Designing a minibinder against a Streptomyces tautomerase

Our target is a tautomerase from Streptomyces, and the sequence we work with may be just one domain of the protein.

The target: MPFVRIDAHGTDSDRLDALGRAVHQALVETLGIPPGDRFTVLTGHDGTRSALRWGDYPGIHRDEGIVFVGITLRSGRTTERKQALYRRVAELAESYAGTEPRNVFVTLTENACADWSLGHGLAQYVS

The starting design, a 90-residue minibinder: GANLSVPEAIARWSERAAETDFIPIRIVEGPDGRLSLVNPDEGKPIRLDFAESLLPKIIEFFADDPALVALLRRVLPDVRRALRRERRRR

The predicted pose of the binder on its target:
């Protein structure tokens, strides 16, 4: 079950929802998650109480259209599957939300079955 | 055809699950011939109550693969049996 956090500039909930749909669809297509299994936090930043910061490493010139995508999931996917995910997130973020691919910044954090509590204070994957 | 031995069906599960959100869960046949869902990190069954609720969702997800459905339908009663034994020990 992937857990997704998306941080972007702006207060437009329709655009934030489109970014969320883009990442979810990419996960469904490339990692084979059930379409109804969506766990996402969407955060818009208007500069009043929070801020986004970015650089140009490794020669990518990002701007105010920056979108940070954090994905946490259990380990075991191949490099090829991860690469497919990153490509598809960028494609769908452009298609759904108009975000230029240079502004799509993705990190993937893998963990173990024991690192999840899905509710009730239980580790459901551990007996 | 669609009639795989238990070891062949388990191998197919491992191949198919690797491409989905059910990675890295394994299906294991115990010495008594009973099947279980296993956490690969510890080699132990996942929680039996979770396994019981998860298996119908897995069966639905793989509904177009009769060999996997047949295997998963064999796992579910074994999980239910194990869960009943666990509850009686309390």
């Amino acid at each position: 079950m992937p857990f997704v956090r998306i941080d972007a500039h702006g207060t437009d909930s329709d655009r934030l929802d489109a970014l969320g749909r883009a990442v979810h669809q990419a996960l469904v297509e490339t990692l084979g998650i059930p379409p109804g299994d969506r766990f996402t936090v969407l955060t818009g930043h208007d500069g009043t109480r929070s801020a986004l910061r970015w650089g140009d490493y490794p020669g990518i010139h990002r701007d105010e259209g920056i979108v940070f995508v954090g994905i946490t999931l259990r380990s075991g996917r191949t490099t090829e599957r991860k690469q497919a995910l990153y490509r598809r997130v960028a494609e769908l973020a452009e298609s759904y939300a108009g975000t230029e691919p240079r502004n799509v910044f993705v990190t993937l954090t893998e963990n173990a079955c024991a690192d999840w509590s899905l509710g009730h204070g239980l580790a459901q994957y551990v007996s | 055809g669609a009639n795989l031995s238990v070891p062949e069906a388990i191998a197919r599960w491992s191949e198919r699950a690797a491409e989905t959100d059910f990675i890295p869960i394994r299906i294991v046949e115990g010495p008594d011939g009973r099947l279980s869902l296993v956490n690969p990190d510890e080699g132990k069954p996942i929680r039996l109550d979770f396994a019981e609720s998860l298996l119908p969702k897995i069966i639905e997800f793989f509904a177009d693969d009769p060999a996997l459905v047949a295997l998963l339908r064999r796992v579910l009663p074994d999980v239910r049996r194990a869960l009943r034994r666990e509850r009686r020990r309390r």

The site is mostly loops. On the target, one side runs from L31 to D37, near M1. In the middle lie R74, G76, R77 and R81, and beyond them are C113 and the tail, L122 to S127. Every structure and outcome here comes from a computer prediction, and none from an experiment. Each round mutates the running best and is compared with it.

Round 1. We begin with I23L, D41E, F50Y and K57R, and the variant scores below the starting design. In the starting binder, I23 rests on the target's G76 and R77, D41 hydrogen-bonds to the backbone of target C113, F50 lies against the tail, and K57 pairs with target D37. The swaps are chemically mild, yet the variant has no reliable placement, so we cannot tell which one matters.

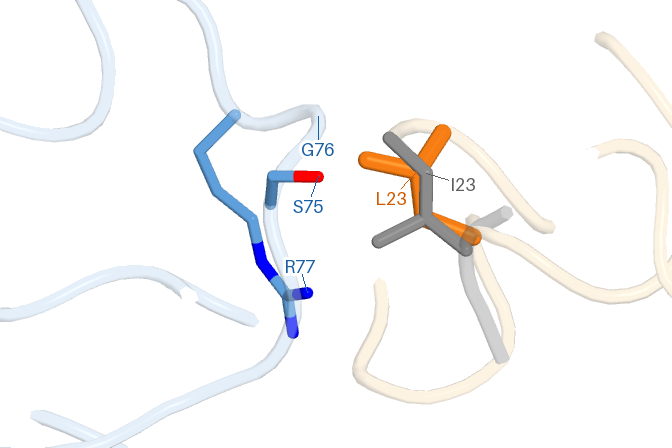
I23L beside the target's S75, G76 and R77, with the old side chain in gray, the new one in orange and target residues in blue. Here and below, any dashes link polar atoms that lie close in one sampled model; the description keeps to bonds found in a majority of the models.

Round 2. P45L, R47D, F50W and F61L together score far below the running best. The first three sit along the target's tail, where the binder's R47 lies against L122 and Q124, while the binder's F61 covers target G32 and P34. Both flanks change at once, and no dependable pose remains to show which suffers.

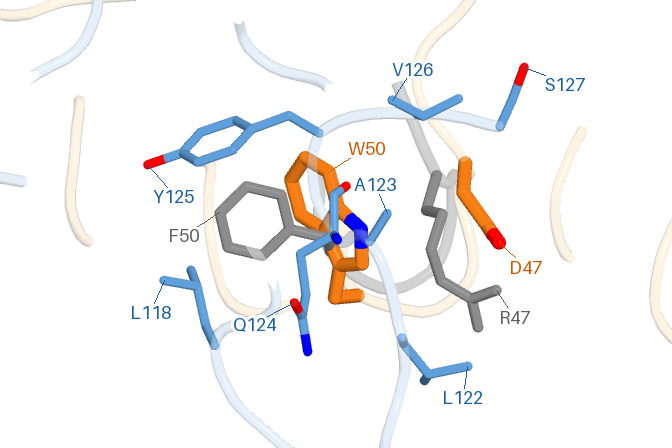
F50W and R47D overlaid on the earlier design's pose, with target L118 and L122 to S127.

Round 3. With I23E, P24Y, E42Y and I46Q, the design scores far below the start, and its placement is uncertain. The binder's P24 sits against target R74 and C113, and its E42 only grazes target V126. The two isoleucines, which rest on target G76, R77 and Y125, turn polar, plausibly giving up useful packing.

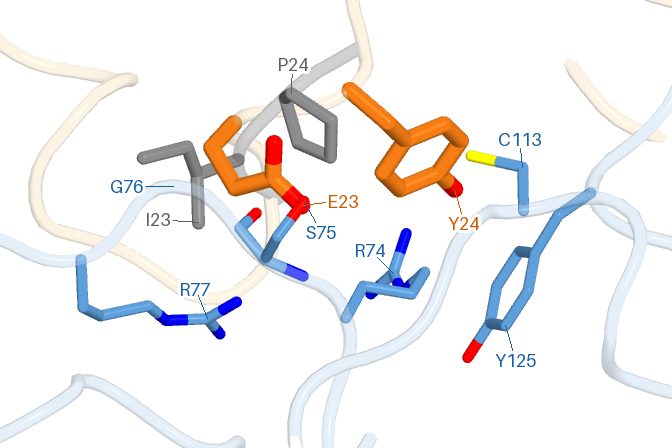
P24Y and I23E near the target's R74 to R77, C113 and Y125.

Round 4. Next come T20S, I23G, P45R and R47N, which score below the running best. Glycine removes the side chain lying on target G76 and R77, and asparagine shortens the one reaching target L122. Losing proline may also loosen the strand that hydrogen-bonds to target S127. Without a trustworthy pose, these remain guesses.

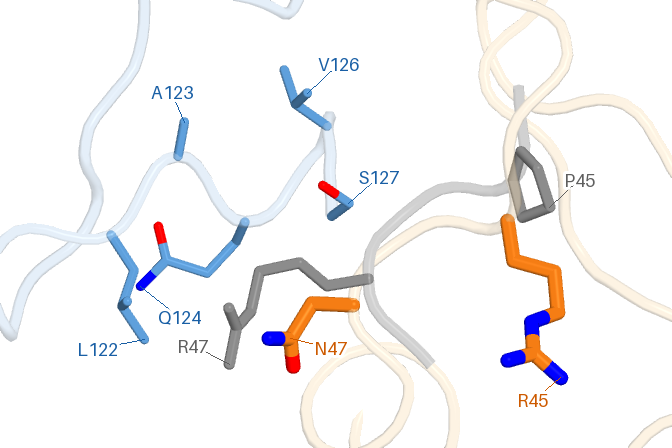
R47N and P45R alongside the target's L122, Q124 and S127.

Round 5. The pair I46K and F50N scores far below the running best. Both original side chains lie against target Y125, and the phenylalanine also reaches target L118 and Q124. Charged and polar replacements probably make a poor seat for that tyrosine ring, and the binder no longer docks convincingly.

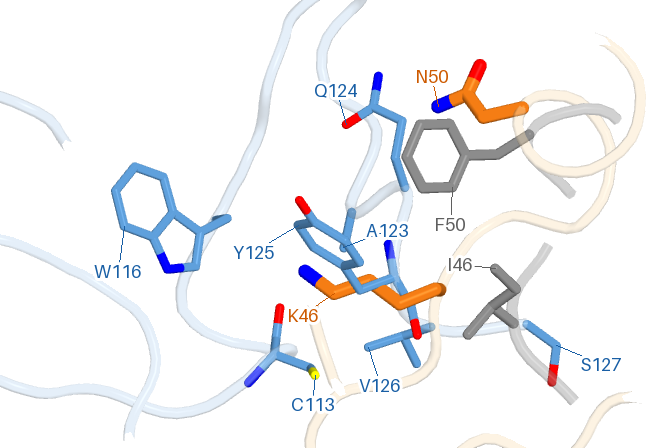
F50N and I46K overlaid on the earlier pose, near target Q124, Y125 and V126.

Round 6. P24R with P40S scores above the starting design, and both are carried forward. The new arginine lies against target R74 and C113, as the proline does, while the serine makes no lasting contact where proline only brushes target C113. The binder's D41 now settles against target A112 and C113, perhaps because its loop is freer. In exchange, the binder gives up E19's packing on target R81, D21's salt bridge to target R77 and I23's backbone hydrogen bond to target R74. We cannot split the credit between the two mutations.

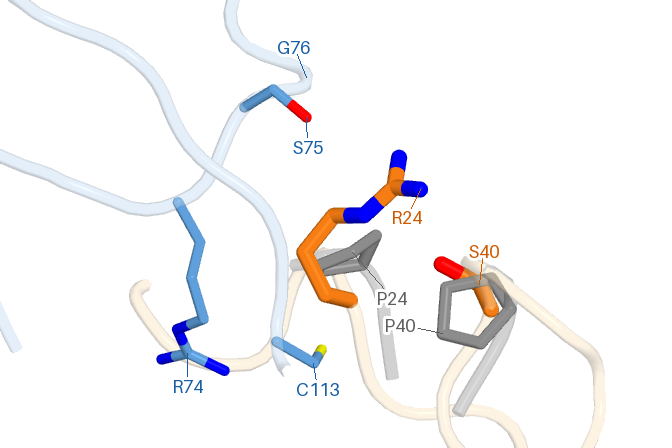
P24R and P40S with the target's R74, S75, G76 and C113.

Round 7. I23G and R47M leave the design scoring far below the new running best, with no reliable pose. Glycine again strips away the side chain on target G76 and R77. Methionine keeps much of arginine's length beside target L122 and Q124 but lacks its charged tip. Either could be responsible.

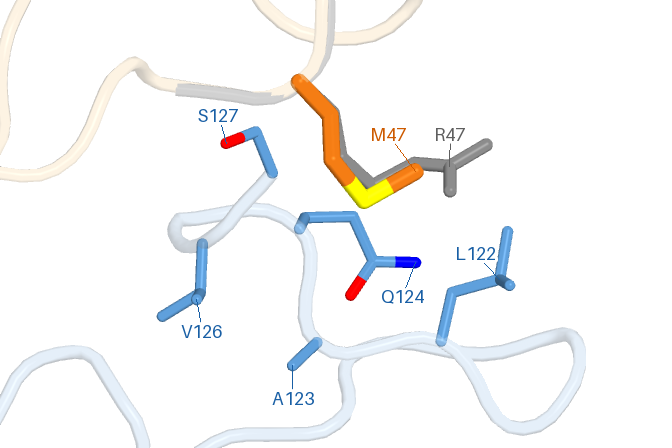
R47M overlaid on the earlier pose, beside target L122, Q124 and V126.

Round 8. A single mutation, L55A, scores above the running best, and we keep it. The position is in the binder's second helix, and neither side chain holds a contact with the target. The one change at the interface is that the binder's F50 leaves target L118, so the contacts do not explain the gain.

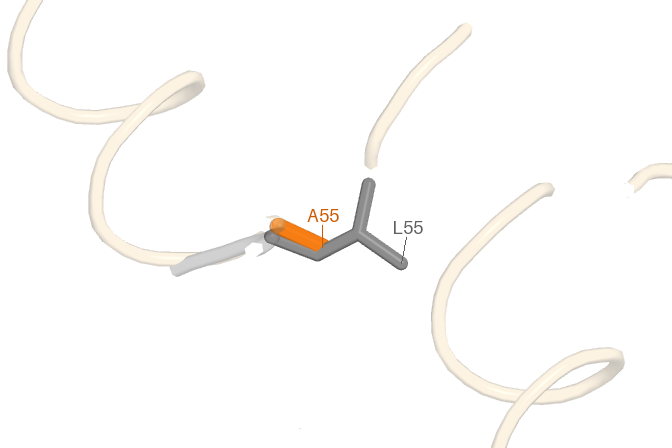
L55A, with no target residue close enough to be drawn.

Round 9. Combine S14N, F22W, I58M and E60A, and the design scores above the running best, so all four stay. The binder's F22 only skims target P34, whereas W22 packs against it, and a broad aromatic face suits a proline ring. The other three are helix positions with no steady target contact, and the binder's T20 stops packing on target G32. Tryptophan is a tempting explanation, but it is never tested alone.

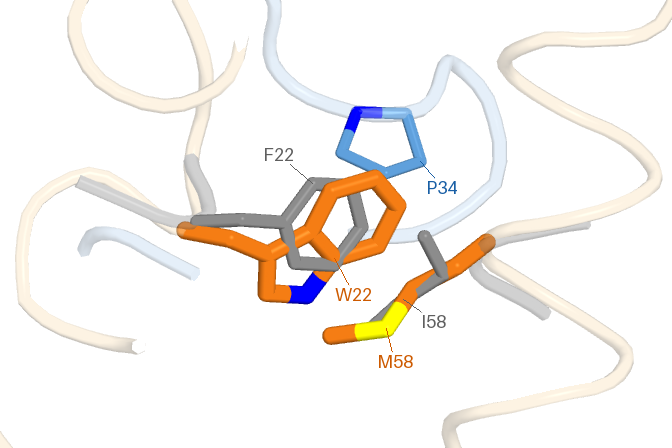
F22W and I58M with the target's P34.

Round 10. K57R, by itself, scores below the running best. The lysine, on the binder's second helix, lies along target P34 and forms a salt bridge with target D37. Arginine carries the same charge but holds neither contact. It seems that the fit depends on lysine's shape and reach as well as its charge.

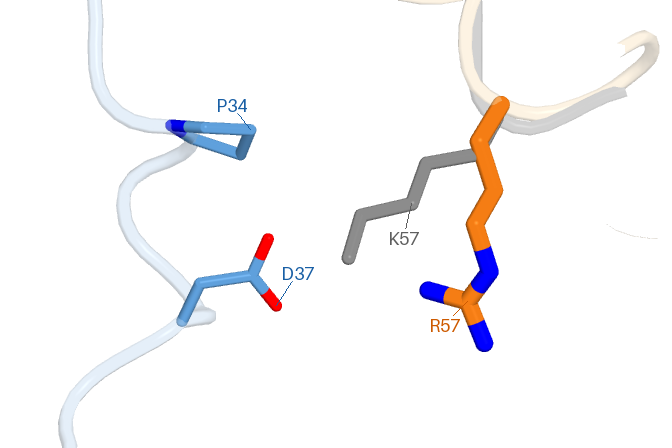
K57R near the target's P34 and D37.

Round 11. For E19D and N39R, the design scores far below the running best and has no settled position. The binder's E19 forms a salt bridge with target R81, which the shorter aspartate may struggle to reach. Its N39 rests on target C113 and hydrogen-bonds to the backbone of target Y125, a job that may leave little room for arginine.

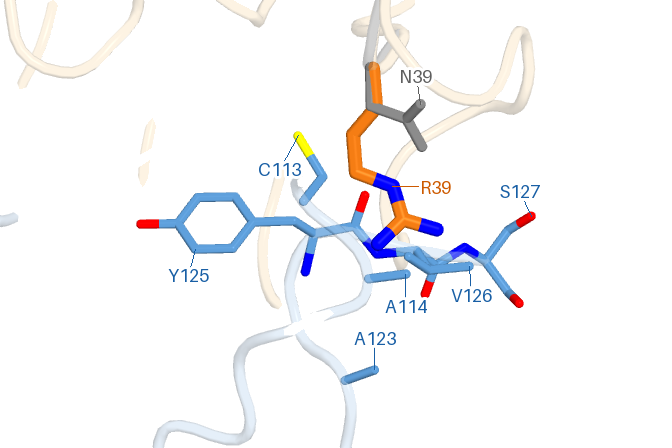
N39R overlaid on the earlier pose, among target C113, Y125 and V126.

Round 12. T20N, I23H, N39W and R47Y score far below the running best. By now the binder's T20 hydrogen-bonds through its backbone to target R77, and its R47 makes a backbone pairing with target Q124. The variant puts rings at three packed positions, facing target G76, C113 and Q124. Crowding is plausible, but the pose is too uncertain to confirm it.

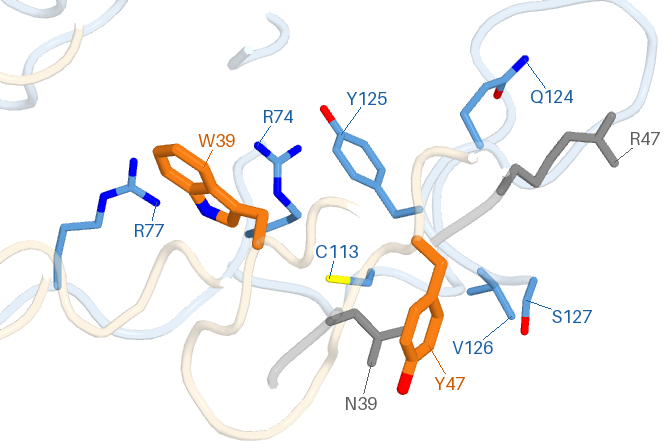
N39W and R47Y overlaid on the earlier pose, with target C113, Q124 and Y125.

Round 13. Now take R24F, V38I, R47P and P56A: this variant scores far below the running best. The phenylalanine touches target R74 and Y125 as well as C113, and the new proline lies along target Q124 to S127. But proline has no backbone NH to donate, and the pairing with target Q124 disappears, as does the contact with target L122. The binder's D21 also loses its backbone bond to target R74, while positions 38 and 56 stay clear of the target. Touching more residues evidently need not help.

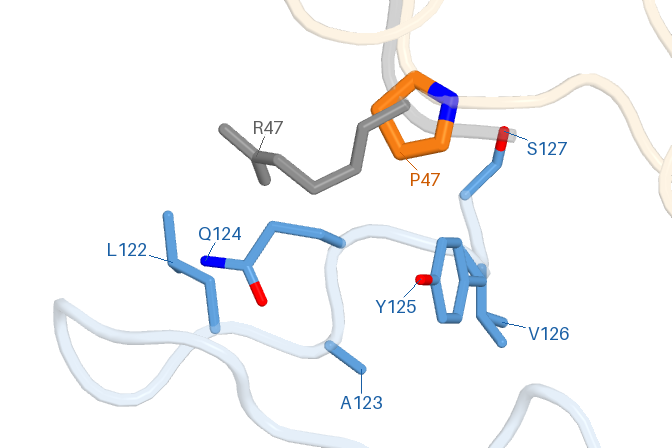
R47P along the target's tail, L122 to S127.

Round 14. R24P, which restores the original proline, comes with R47N, and the pair scores far below the running best. The proline trades target C113 for R74 and Y125, and the asparagine only grazes the tail, losing the packing and backbone pairing that arginine has. Elsewhere, the binder's A18 and T20 gain backbone bonds to target R77 and R74, respectively. Its D21 gains packing on target M1 but lets go of target G32, I33 and P34. The shift apparently costs more than it returns.

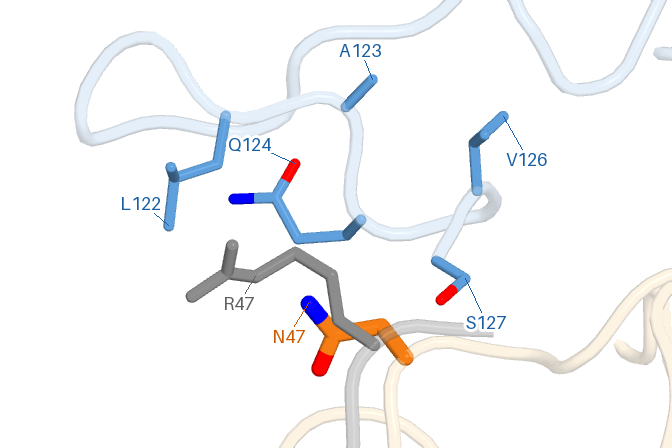
R47N facing the target's L122, Q124, V126 and S127.

Round 15. The set E19H, R24Q, E42D and F50Y scores far below the running best, and no clear binding position emerges. Histidine removes the negative charge opposite target R81, and tyrosine adds a hydroxyl beside target Q124 and Y125. The other two alter the contact with target C113 and a glancing one with target V126. We cannot separate their effects.

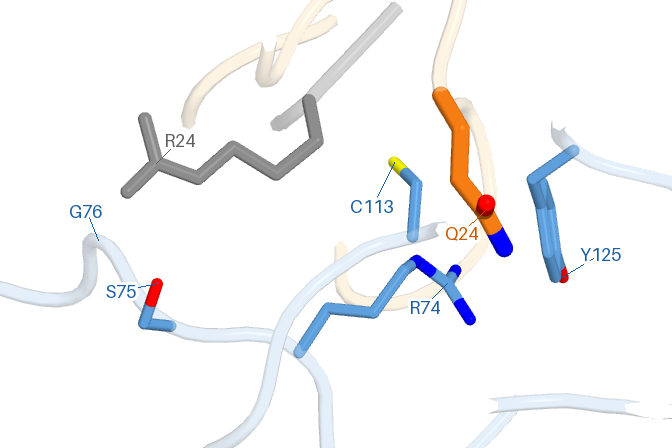
R24Q overlaid on the earlier pose, near target R74, C113 and Y125.

Round 16. With E19R and F61I in place, the design scores far below the running best. Arginine puts a positive charge where a salt bridge to target R81 sits, and isoleucine removes the flat ring covering target G32 and P34. Both are plausible costs, though there is no credible pose to inspect.

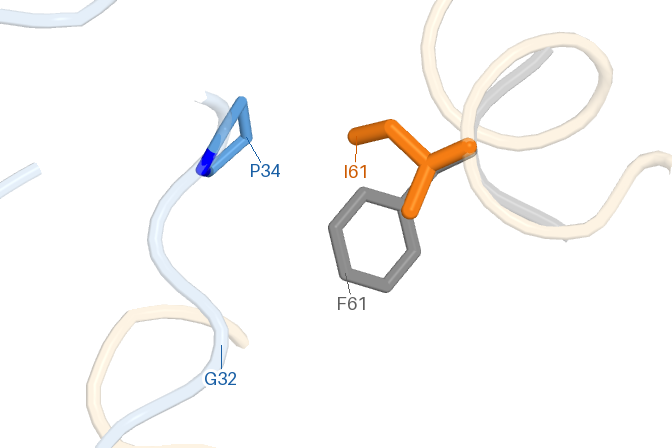
F61I overlaid on the earlier pose, beside target G32 and P34.

Round 17. E19Y, I23L, K57S and F61I also score far below the running best, without a dependable pose. Tyrosine and serine cannot form the salt bridges to target R81 and D37. Leucine and isoleucine stay hydrophobic but present different shapes to target G76 and P34, so several losses may add up.

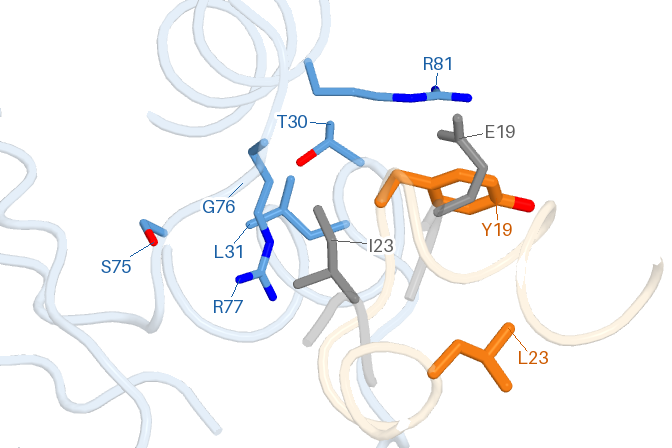
E19Y and I23L near the target's L31, G76, R77 and R81.

Round 18. I46K, this time alone, scores far below the running best. The isoleucine sits in a binder loop against target Y125, and this one swap is enough to lose a reliable pose. Together with the glutamine and lysine of rounds 3 and 5, it suggests that the tyrosine needs a hydrophobic partner here.

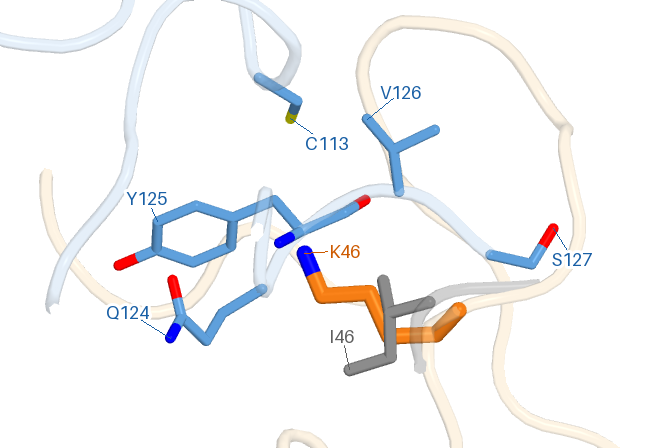
I46K overlaid on the earlier pose, with target C113 and Q124 to S127.

Round 19. E19Y, T20W, I23E and F61W score far below the running best. The acid facing target R81 goes, a new acid replaces the isoleucine on target G76 and R77, and tryptophans add bulk near target R77 and P34. The placement is again uncertain, so no single mutation can be blamed.

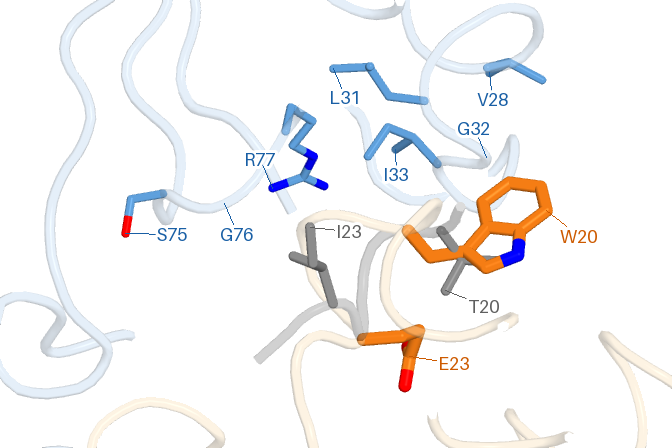
I23E and T20W overlaid on the earlier pose, near target L31, G32, G76 and R77.

The best design overall is the one from round 9, carrying S14N, F22W, P24R, P40S, L55A, I58M and E60A. It scores far above the start, and its interface is predicted with confidence.

Its sequence: GANLSVPEAIARWNERAAETDWIRIRIVEGPDGRLSLVNSDEGKPIRLDFAESLAPKMIAFFADDPALVALLRRVLPDVRRALRRERRRR

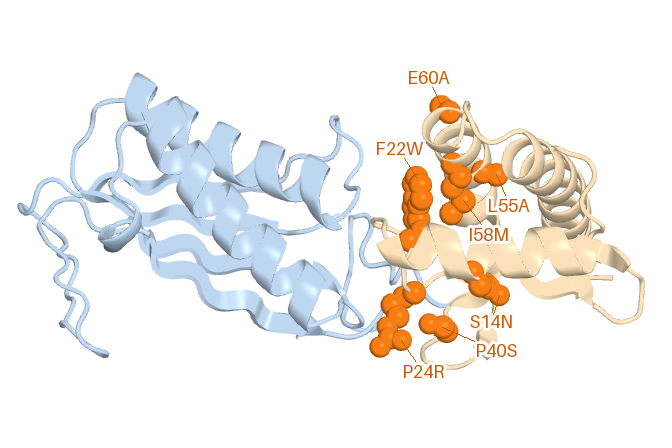
The final complex, with the target in pale blue, the binder in pale orange and side chains that differ from the start as orange spheres.

So what does this target want from a binder? Along the target's tail, the predictions favor hydrophobic side chains against Y125, supplied by the binder's I46 and F50. They also favor backbone hydrogen bonds, from binder P45 to target S127 and from binder R47 to target Q124, with that long arginine lying on target L122. Around target C113, they favor the binder's small polar N39 and D41, bonding to the target's backbone, with R24 alongside.

Across the rest of the site, the favored binder has E19 opposite target R81 and the branched, hydrophobic I23 on target G76 and R77. Its D21 ties together target M1, G32 and R74. The binder's aromatic W22 and F61 lie against target P34, and its K57 reaches target D37.

The clearest things to avoid, each tested alone, are lysine at binder position 46 and arginine at 57. The predictions also disfavor variants that replace the binder's E19, I23, N39, R47, F50 or F61, though those changes always come in combination. Even conservative swaps deserve caution, and a position away from the interface, such as binder 55, can still improve the prediction.